# Side-chain recognition between a minibinder and Mini-ribonuclease 3

The target was Mini-ribonuclease 3 from an unclassified member of the Lachnospiraceae.

Target sequence: MEESRLRTYSPQTLAFLGDAVYSMHIRDYVVRTANCAAHKLHSKTIRYVSAKAQAQAIDAMREQLTEEEEDIFRRGMNTKTANSAKNASLEDYHKATGFEALVGWLHLKGEDERIVELVEKAIEINGKI

Starting binder sequence: SYAEEVLRFLENFDDQSIRDAAKAFRQYLRGELSKEEFIEILFEKLHYAESRKAQAFAYEKIMELLNQ

Backbone model:
């Protein structure tokens, strides 16, 4: 996708897309690793796609982001919140939204190898099954 | 308060099913619903959540508040 067009997407739109992209990669990992009953696949998937899990993953890899990637993450994290609340679990949700905005942005750029790299790091941080 | 902050966050969620779950929780807190009636509504609304992340978050937060 052309860079000028890519800049027109809101962080919320990027996170909307990134939620699906990230979930797809996680489900691919879960299925390949643990061929089990469907309800167990769902519970294993939550280990990685919960707000807490994504927040932990992005916190651990944040220094490995490029300047441009950090900018997208920060914009997604701060979407529609000016609230200074120091509630850790709400902060986790904002971080997860920022991470998904980054994934959505990378997807629209066609940076598939970078997405795989970040997903592999997130799986290691949240723990391989 | 923590509970009020969490409820306002959920009531302004992008996902309508999650907003509805939060409104039902306020009805429960006001004594308009039994615990069993609320849990039934919660399962119904979360079933239609648009993402696993949103569903898991809303469930976790509401259950945390319910058990206080």
């Amino acid at each position: 996708m052309e860079e000028s067009r890519l800049r027109t997407y809101s962080p919320q739109t990027l996170a909307f897309l990134g939620d699906a992209v990230y979930s797809m990669h996680i489900r691919d990992y879960v299925v390949r690793t643990a061929n089990c009953a469907a309800h167990k696949l769902h519970s294993k998937t939550i280990r990685y796609v919960s707000a807490k899990a994504q927040a932990q993953a992005i916190d651990a890899m944040r220094e490995q982001l490029t300047e441009e990637e950090e900018d997208i993450f920060r914009r997604g994290m701060n979407t529609k919140t000016a609230n200074s609340a120091k509630n850790a679990s709400l902060e986790d949700y904002h971080k997860a939204t920022g991470f998904e905005a980054l994934v959505g942005w990378l997807h629209l750029k066609g940076e598939d190898e970078r997405i795989v790299e970040l997903v592999e790091k997130a799986i290691e941080i949240n723990g391989k099954i | 308060s923590y509970a009020e902050e969490v409820l306002r966050f959920l009531e302004n969620f992008d996902d309508q099913s999650i907003r509805d779950a939060a409104k039902a929780f306020r009805q429960y807190l006001r004594g308009e619903l039994s615990k069993e009636e609320f849990i039934e509504i919660l399962f119904e609304k979360l079933h239609y959540a648009e993402s696993r992340k949103a569903q898991a978050f809303a469930y976790e937060k509401i259950m945390e508040l319910l058990n206080q």

Nothing was measured at the bench, and every structure and effect on binding described here is a computed prediction.

## 1. F13M+A54P+K61Q

In the starting binder, loop residue Phe13 rested against target Tyr93. On binder helix 4, Ala54 grazed the same tyrosine and Lys61 hydrogen-bonded to target Ser89. In predicted binding, the variant was essentially unchanged, so the starting sequence remained the working design.

Met13 and Gln61 preserved their predecessors' contacts, which may explain the tolerance. Binder Lys53 gained a backbone hydrogen bond to target Asp19, while binder Arg52 let go of target His42.

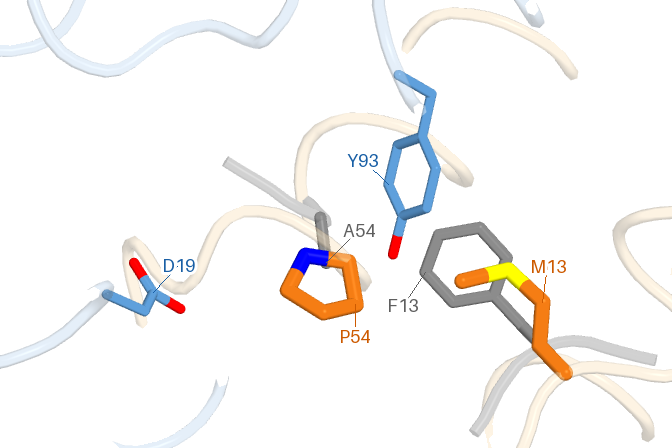
F13M and A54P beside target Asp19 and Tyr93, with old side chains in gray, new ones in orange and target residues in blue. Each close-up shows one of several predicted models, with close polar atoms joined by dashes; the text goes by what most predictions agree on, which may be fewer bonds.

## 2. E5S+S51K+R52D

Binder Glu5, on helix 1, lay against target Leu90, and binder loop residue Ser51 brushed target Asp19. Arg52, on binder helix 4, contacted target Ile46 and hydrogen-bonded to His42. The computed binding outlook was strongly negative.

The complex could not be modelled reliably. Aspartate may have been too short and polar for the surface around target Ile46, but the three mutations were not separated.

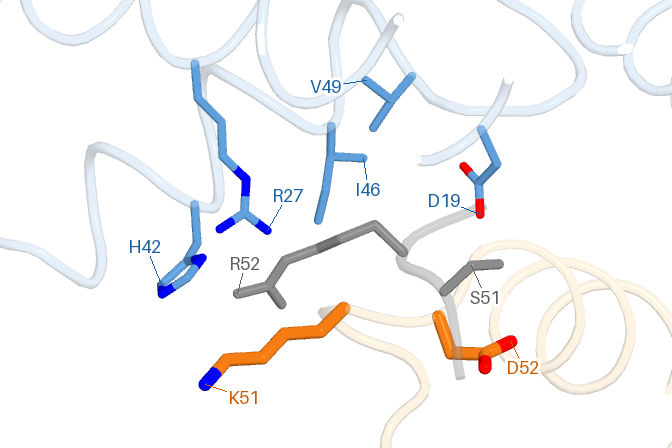
R52D and S51K with target Asp19, Arg27, His42 and Ile46.

## 3. F57L

The ring of Phe57, on binder helix 4, lay against target Leu90 and Tyr93. Compared with the working design, F57L was predicted to bind worse.

No dependable binding geometry emerged. Since leucine is also hydrophobic, the size or flat face of the ring probably mattered.

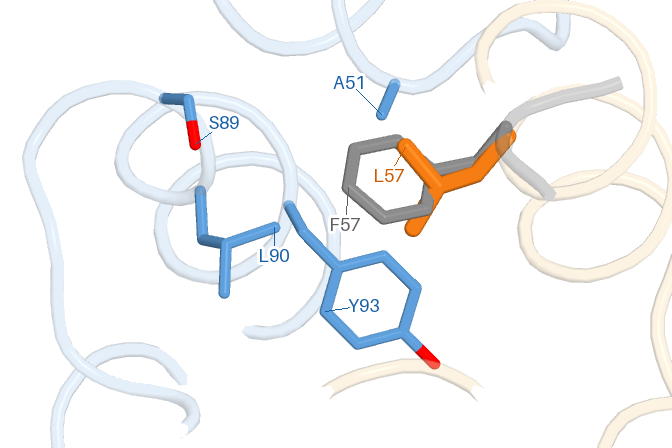
F57L among target Ala51, Ser89, Leu90 and Tyr93.

## 4. F9W

Phe9 reached from binder helix 1 to target Leu90, Tyr93 and His94. The modelled effect of F9W on binding was negative.

The variant's placement was too uncertain to assign contacts. The larger indole may have fitted poorly in a site that suited a plain phenyl ring.

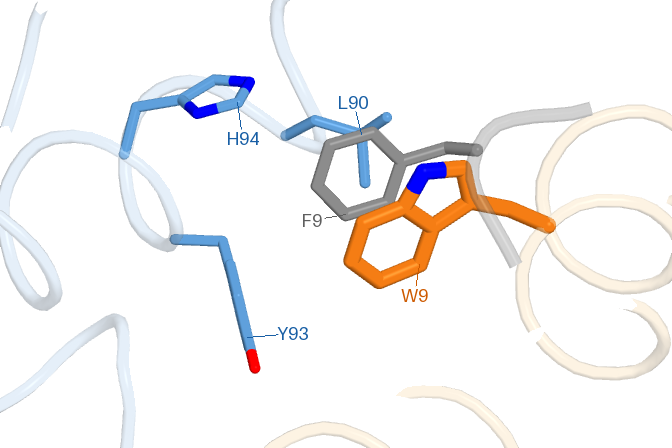
F9W beside target Leu90, Tyr93 and His94.

## 5. R52K

Binder Arg52 engaged target His42 and Ile46, but also sat near the like charge of target Arg27. Taken on its own, R52K appeared neutral for predicted binding and was not retained.

Lys52 only skimmed target Arg27 and Ile46. The hydrogen bond to His42 disappeared at no evident cost, suggesting that arginine contributed little on balance.

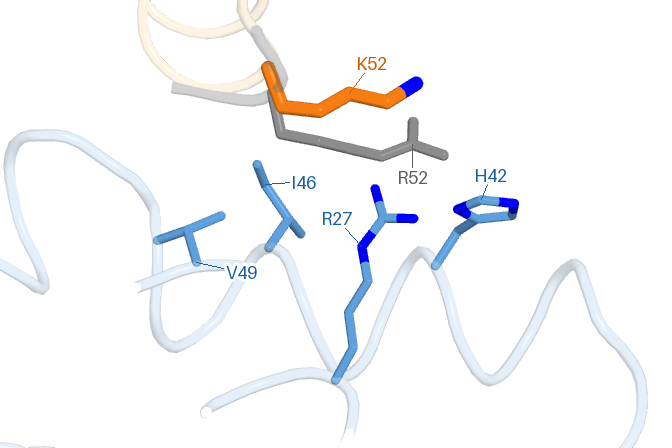
R52K with target Arg27, His42, Ile46 and Val49.

## 6. K53R

Lys53, on binder helix 4, formed a salt bridge with target Glu100, hydrogen-bonded to Thr97 and lay along Ala51 and Tyr93. Predicted binding of the K53R variant was impaired.

No trustworthy arrangement was obtained. Arginine preserved the charge, so the site may have accommodated lysine's compact ammonium group more readily than a broad guanidinium.

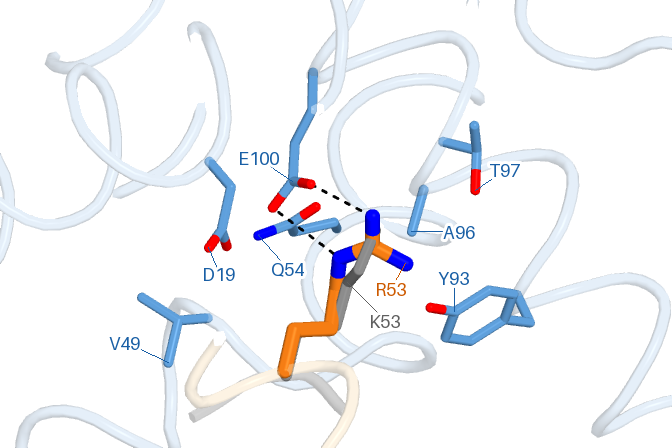
K53R near target Asp19, Tyr93, Thr97 and Glu100.

## 7. K53G

This mutation removed the binder side chain that reached target Ala51, Tyr93, Thr97 and Glu100. The predicted outlook for binding was markedly unfavorable.

The binder's position was left unresolved. Glycine offers neither a charge nor a hydrocarbon stem and tends to destabilize helices, any of which could have contributed.

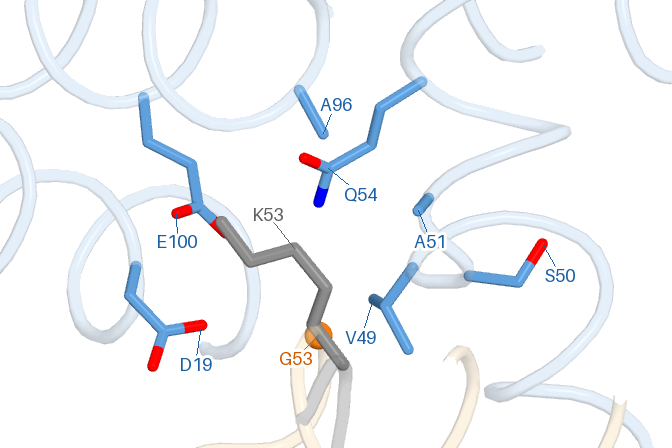
K53G with target Asp19, Ala51, Ala96 and Glu100.

## 8. E5Y+R52Q+F57Y

Binder Glu5 and Phe57 shared target Leu90, with Phe57 also meeting Tyr93, while binder Arg52 contacted target His42 and Ile46. Against the working design, the variant was expected to bind less well.

Its contacts could not be established. A hydroxyl at binder position 57 might have been costly to bury, although either accompanying mutation could have been responsible.

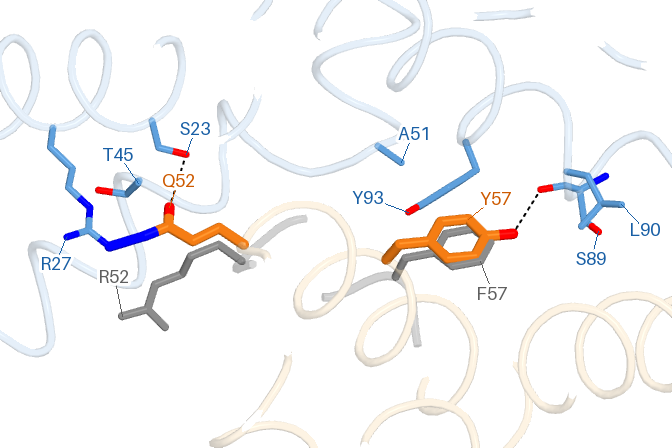
R52Q and F57Y with target Arg27, Thr45, Leu90 and Tyr93.

## 9. Y2E

Tyr2, at the start of binder helix 1, leaned on Asn87 in a target loop. The computed effect of Y2E on binding was positive, and the variant became the working design.

Glu2 kept that contact and added a backbone hydrogen bond to Asn87. Binder Val6 took over from Glu5 against target Leu90, and binder Ser51 gained a hydrogen bond to target Asp19. The benefit may have come from a subtle reseating of the binder, perhaps helped by glutamate's compatibility with the amino end of a helix.

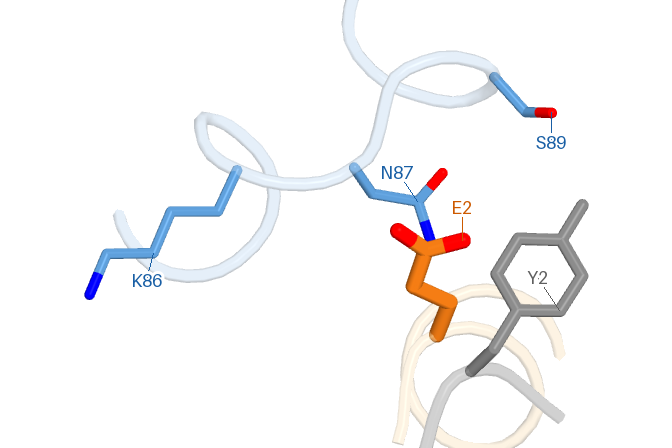
Y2E beside target Lys86, Asn87 and Ser89.

## 10. E50F+R52T+A56N

Binder loop residue Glu50 lightly touched target Phe16 and Asp19. Binder Arg52 engaged target His42 and Ile46, and binder Ala56 now only grazed Ile46. Taken together, the mutations appeared to disfavor binding in the model.

Phe50 found no lasting partner, Thr52 and Asn56 made only marginal contacts, and binder Ser51 lost its hydrogen bond to target Asp19. These losses plausibly outweighed new packing by binder Lys53 and Ala54.

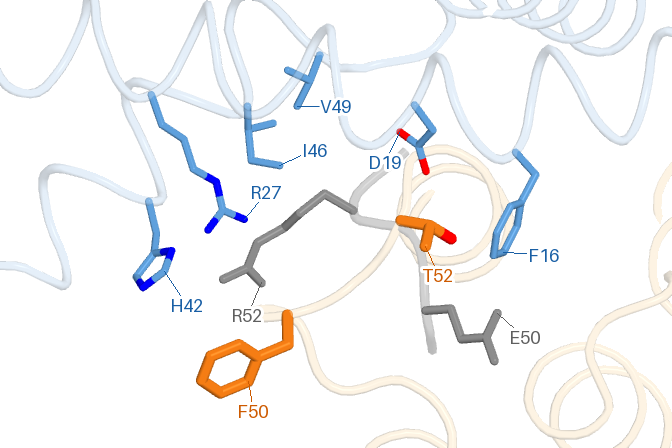
R52T and E50F with target Phe16, Asp19, His42 and Ile46.

## 11. K53Y

Binder Lys53 still lay across target Ala51 and Tyr93 and bonded to Thr97 and Glu100. In modelled binding, the K53Y variant was severely impaired.

No credible complex was found. A rigid, uncharged ring could not reproduce the salt bridge and may also have crowded the site.

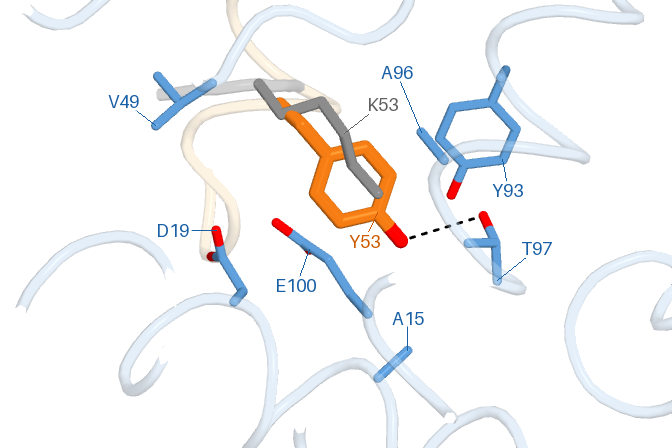
K53Y near target Asp19, Tyr93, Thr97 and Glu100.

## 12. Q55A

Gln55, on binder helix 4, had no persistent contact with the target. The computed binding outlook for Q55A was negative.

Ala55 likewise made none, but binder Phe9 lost contact with target His94, and binder Arg52 with target Ile46. The effect seemed indirect, and the contacts at position 55 did not explain it.

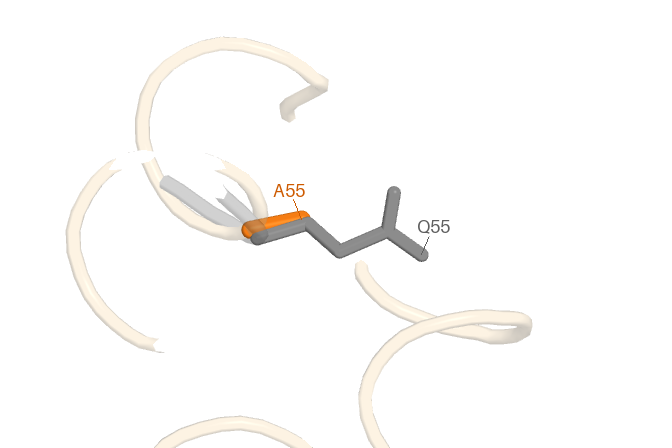
Q55A, with no target residue near enough to be drawn.

## 13. E5D+K53M+A54F

Binder Glu5 skimmed target Asn83, Asn87 and Leu90, binder Lys53 bonded to target Thr97 and Glu100, and binder Ala54 brushed target Tyr93. Relative to the working design, the variant was predicted to bind far worse.

Met53 nestled against target Val49, Ser50, Ala51 and Tyr93 without either of lysine's polar bonds. Phe54 met target Tyr93, Asp5 grazed target Asn87, and binder Glu2 lost its backbone hydrogen bond. The missing salt bridge was a likely cause, consistent with the other uncharged replacements at position 53, though it was not isolated here.

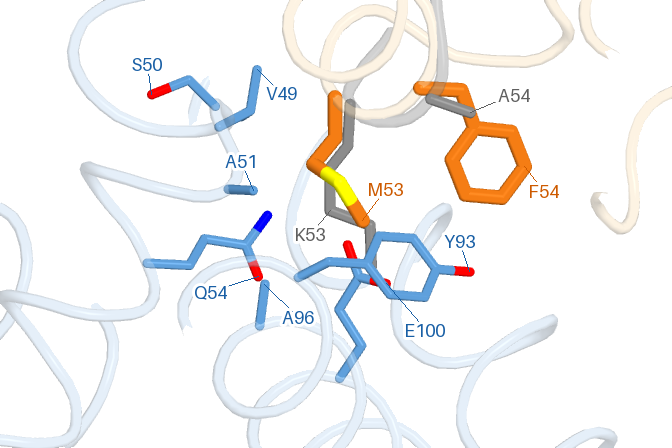
K53M and A54F with target Val49, Ala51, Tyr93 and Glu100.

## 14. R8E

Arg8, on binder helix 1, had no regular partner on the target. The predicted effect of R8E on binding was neutral, and it was not carried forward.

Glu8 also stayed clear of the interface, probably the reason a charge reversal was tolerated.

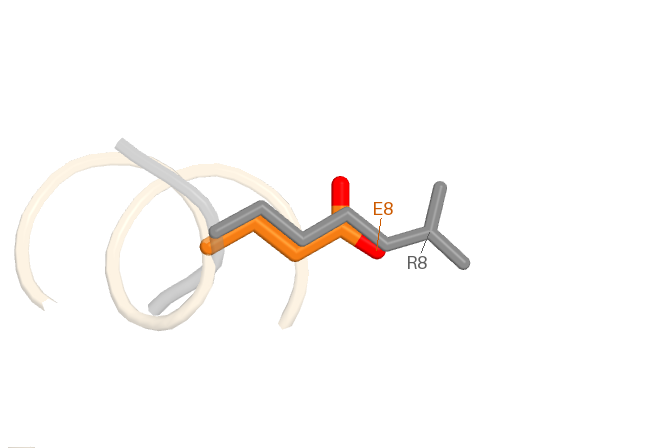
R8E, with no target residue within drawing distance.

## 15. R52L+A54F+A56S

Binder Arg52 hydrogen-bonded to target His42 and rested on Ile46, while binder Ala54 and Ala56 grazed target Tyr93 and Ile46, respectively. As a set, the mutations appeared to favor modelled binding, and all three joined Y2E in the working design.

Leu52 fitted against target His42, Thr45, Ile46 and Val49, whereas Phe54 and Ser56 made only glancing contacts. Binder Gln55 now hydrogen-bonded to target His42, although binder Lys53 lost its contacts with target Tyr93 and Thr97. Leucine plausibly suited this largely nonpolar patch while placing no charge near target Arg27, but it was never tried alone.

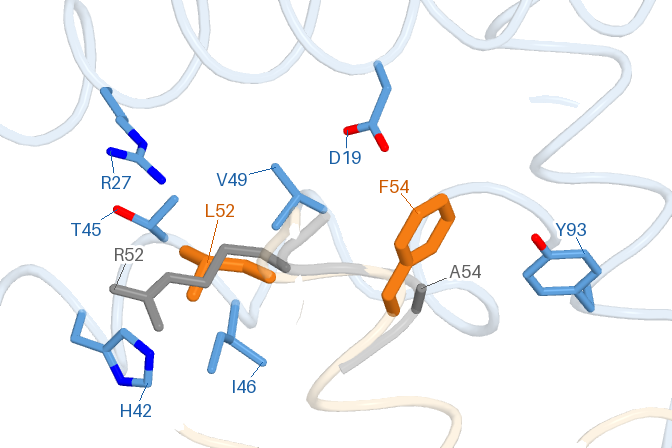
R52L and A54F with target His42, Thr45, Ile46, Val49 and Tyr93.

## 16. E5H+E50W+K61Q

Binder Glu5 now lay against target Asn87, binder Glu50 brushed target Phe16, and binder Lys61 hydrogen-bonded to the backbone of target Ser89. The variant's computed binding was greatly impaired.

Its geometry was too uncertain to reveal why. K61Q had been tolerated in variant 1, which cast some suspicion on the two new rings, although the surrounding sequence differed.

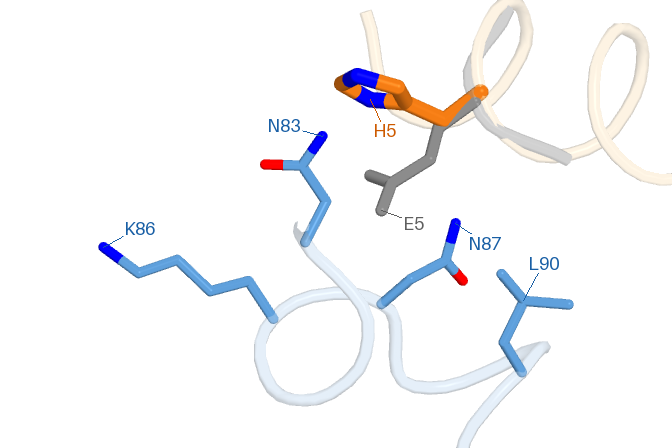
E5H beside target Asn83, Lys86, Asn87 and Leu90.

## 17. F9Y

Binder Phe9 remained seated against target Leu90, Tyr93 and His94. The modelled binding outlook for F9Y was strongly negative.

The binder could not be placed with any certainty. Tyrosine, like tryptophan before it, added both bulk and a polar group, suggesting a site with little tolerance for one or both.

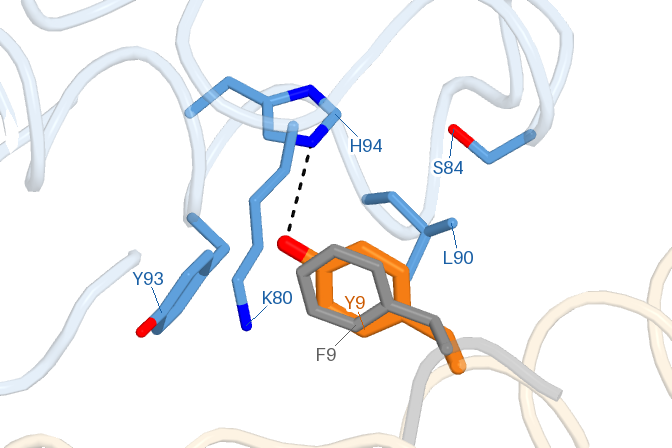
F9Y with target Lys80, Ser84, Leu90, Tyr93 and His94.

## 18. F13H

Binder loop residue Phe13 made a nonpolar contact with target Tyr93. Compared with the working design, F13H was predicted to bind better, and it was retained.

His13 hydrogen-bonded to target Tyr93, and binder Lys53 regained its contacts with target Tyr93 and Thr97. Binder Phe57 again met target Ser89, while binder Phe9 parted from target His94 and binder Lys61 lost its bond to the Ser89 backbone. Histidine probably helped by giving the tyrosine a polar partner, whereas phenylalanine and methionine had offered only packing.

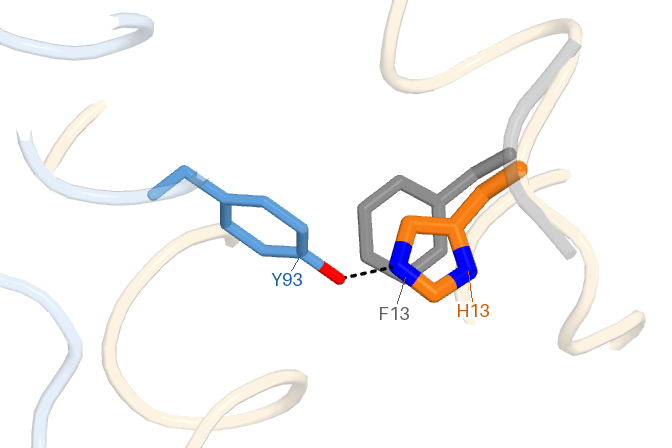
F13H beside target Tyr93.

## What the target asked of a binder

The best design was variant 18, which carried Y2E+F13H+R52L+A54F+A56S. It was predicted to bind far better than the starting binder, and its interface was modelled with confidence.

Final binder sequence: SEAEEVLRFLENHDDQSIRDAAKAFRQYLRGELSKEEFIEILFEKLHYAESLKFQSFAYEKIMELLNQ

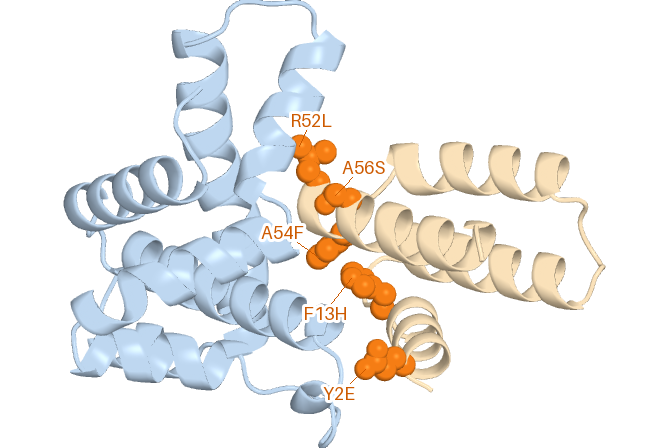
The final complex, with the target in pale blue, the binder in pale orange and side chains that differ from the start as orange spheres.

The predictions favored lysine at binder position 53, paired with target Glu100 and Thr97. Every variant that replaced it fared worse, even with arginine. They also favored phenylalanine at binder positions 9 and 57, around target Leu90 and Tyr93, and a hydrogen-bonding histidine at position 13.

On the target patch spanning His42 to Val49, the preferred arrangement was a hydrophobic binder Leu52, introduced together with Phe54 and Ser56, and a retained Gln55 bonded to target His42. Polar links completed the modelled interface, joining binder Glu2, Ser51 and Lys61 to target Asn87, Asp19 and Ser89, respectively.

The predictions argued against larger or more polar rings at binder position 9, leucine at 57 and alanine at 55. Aspartate, threonine and glutamine at 52 also looked unpromising, although each was seen only alongside other mutations.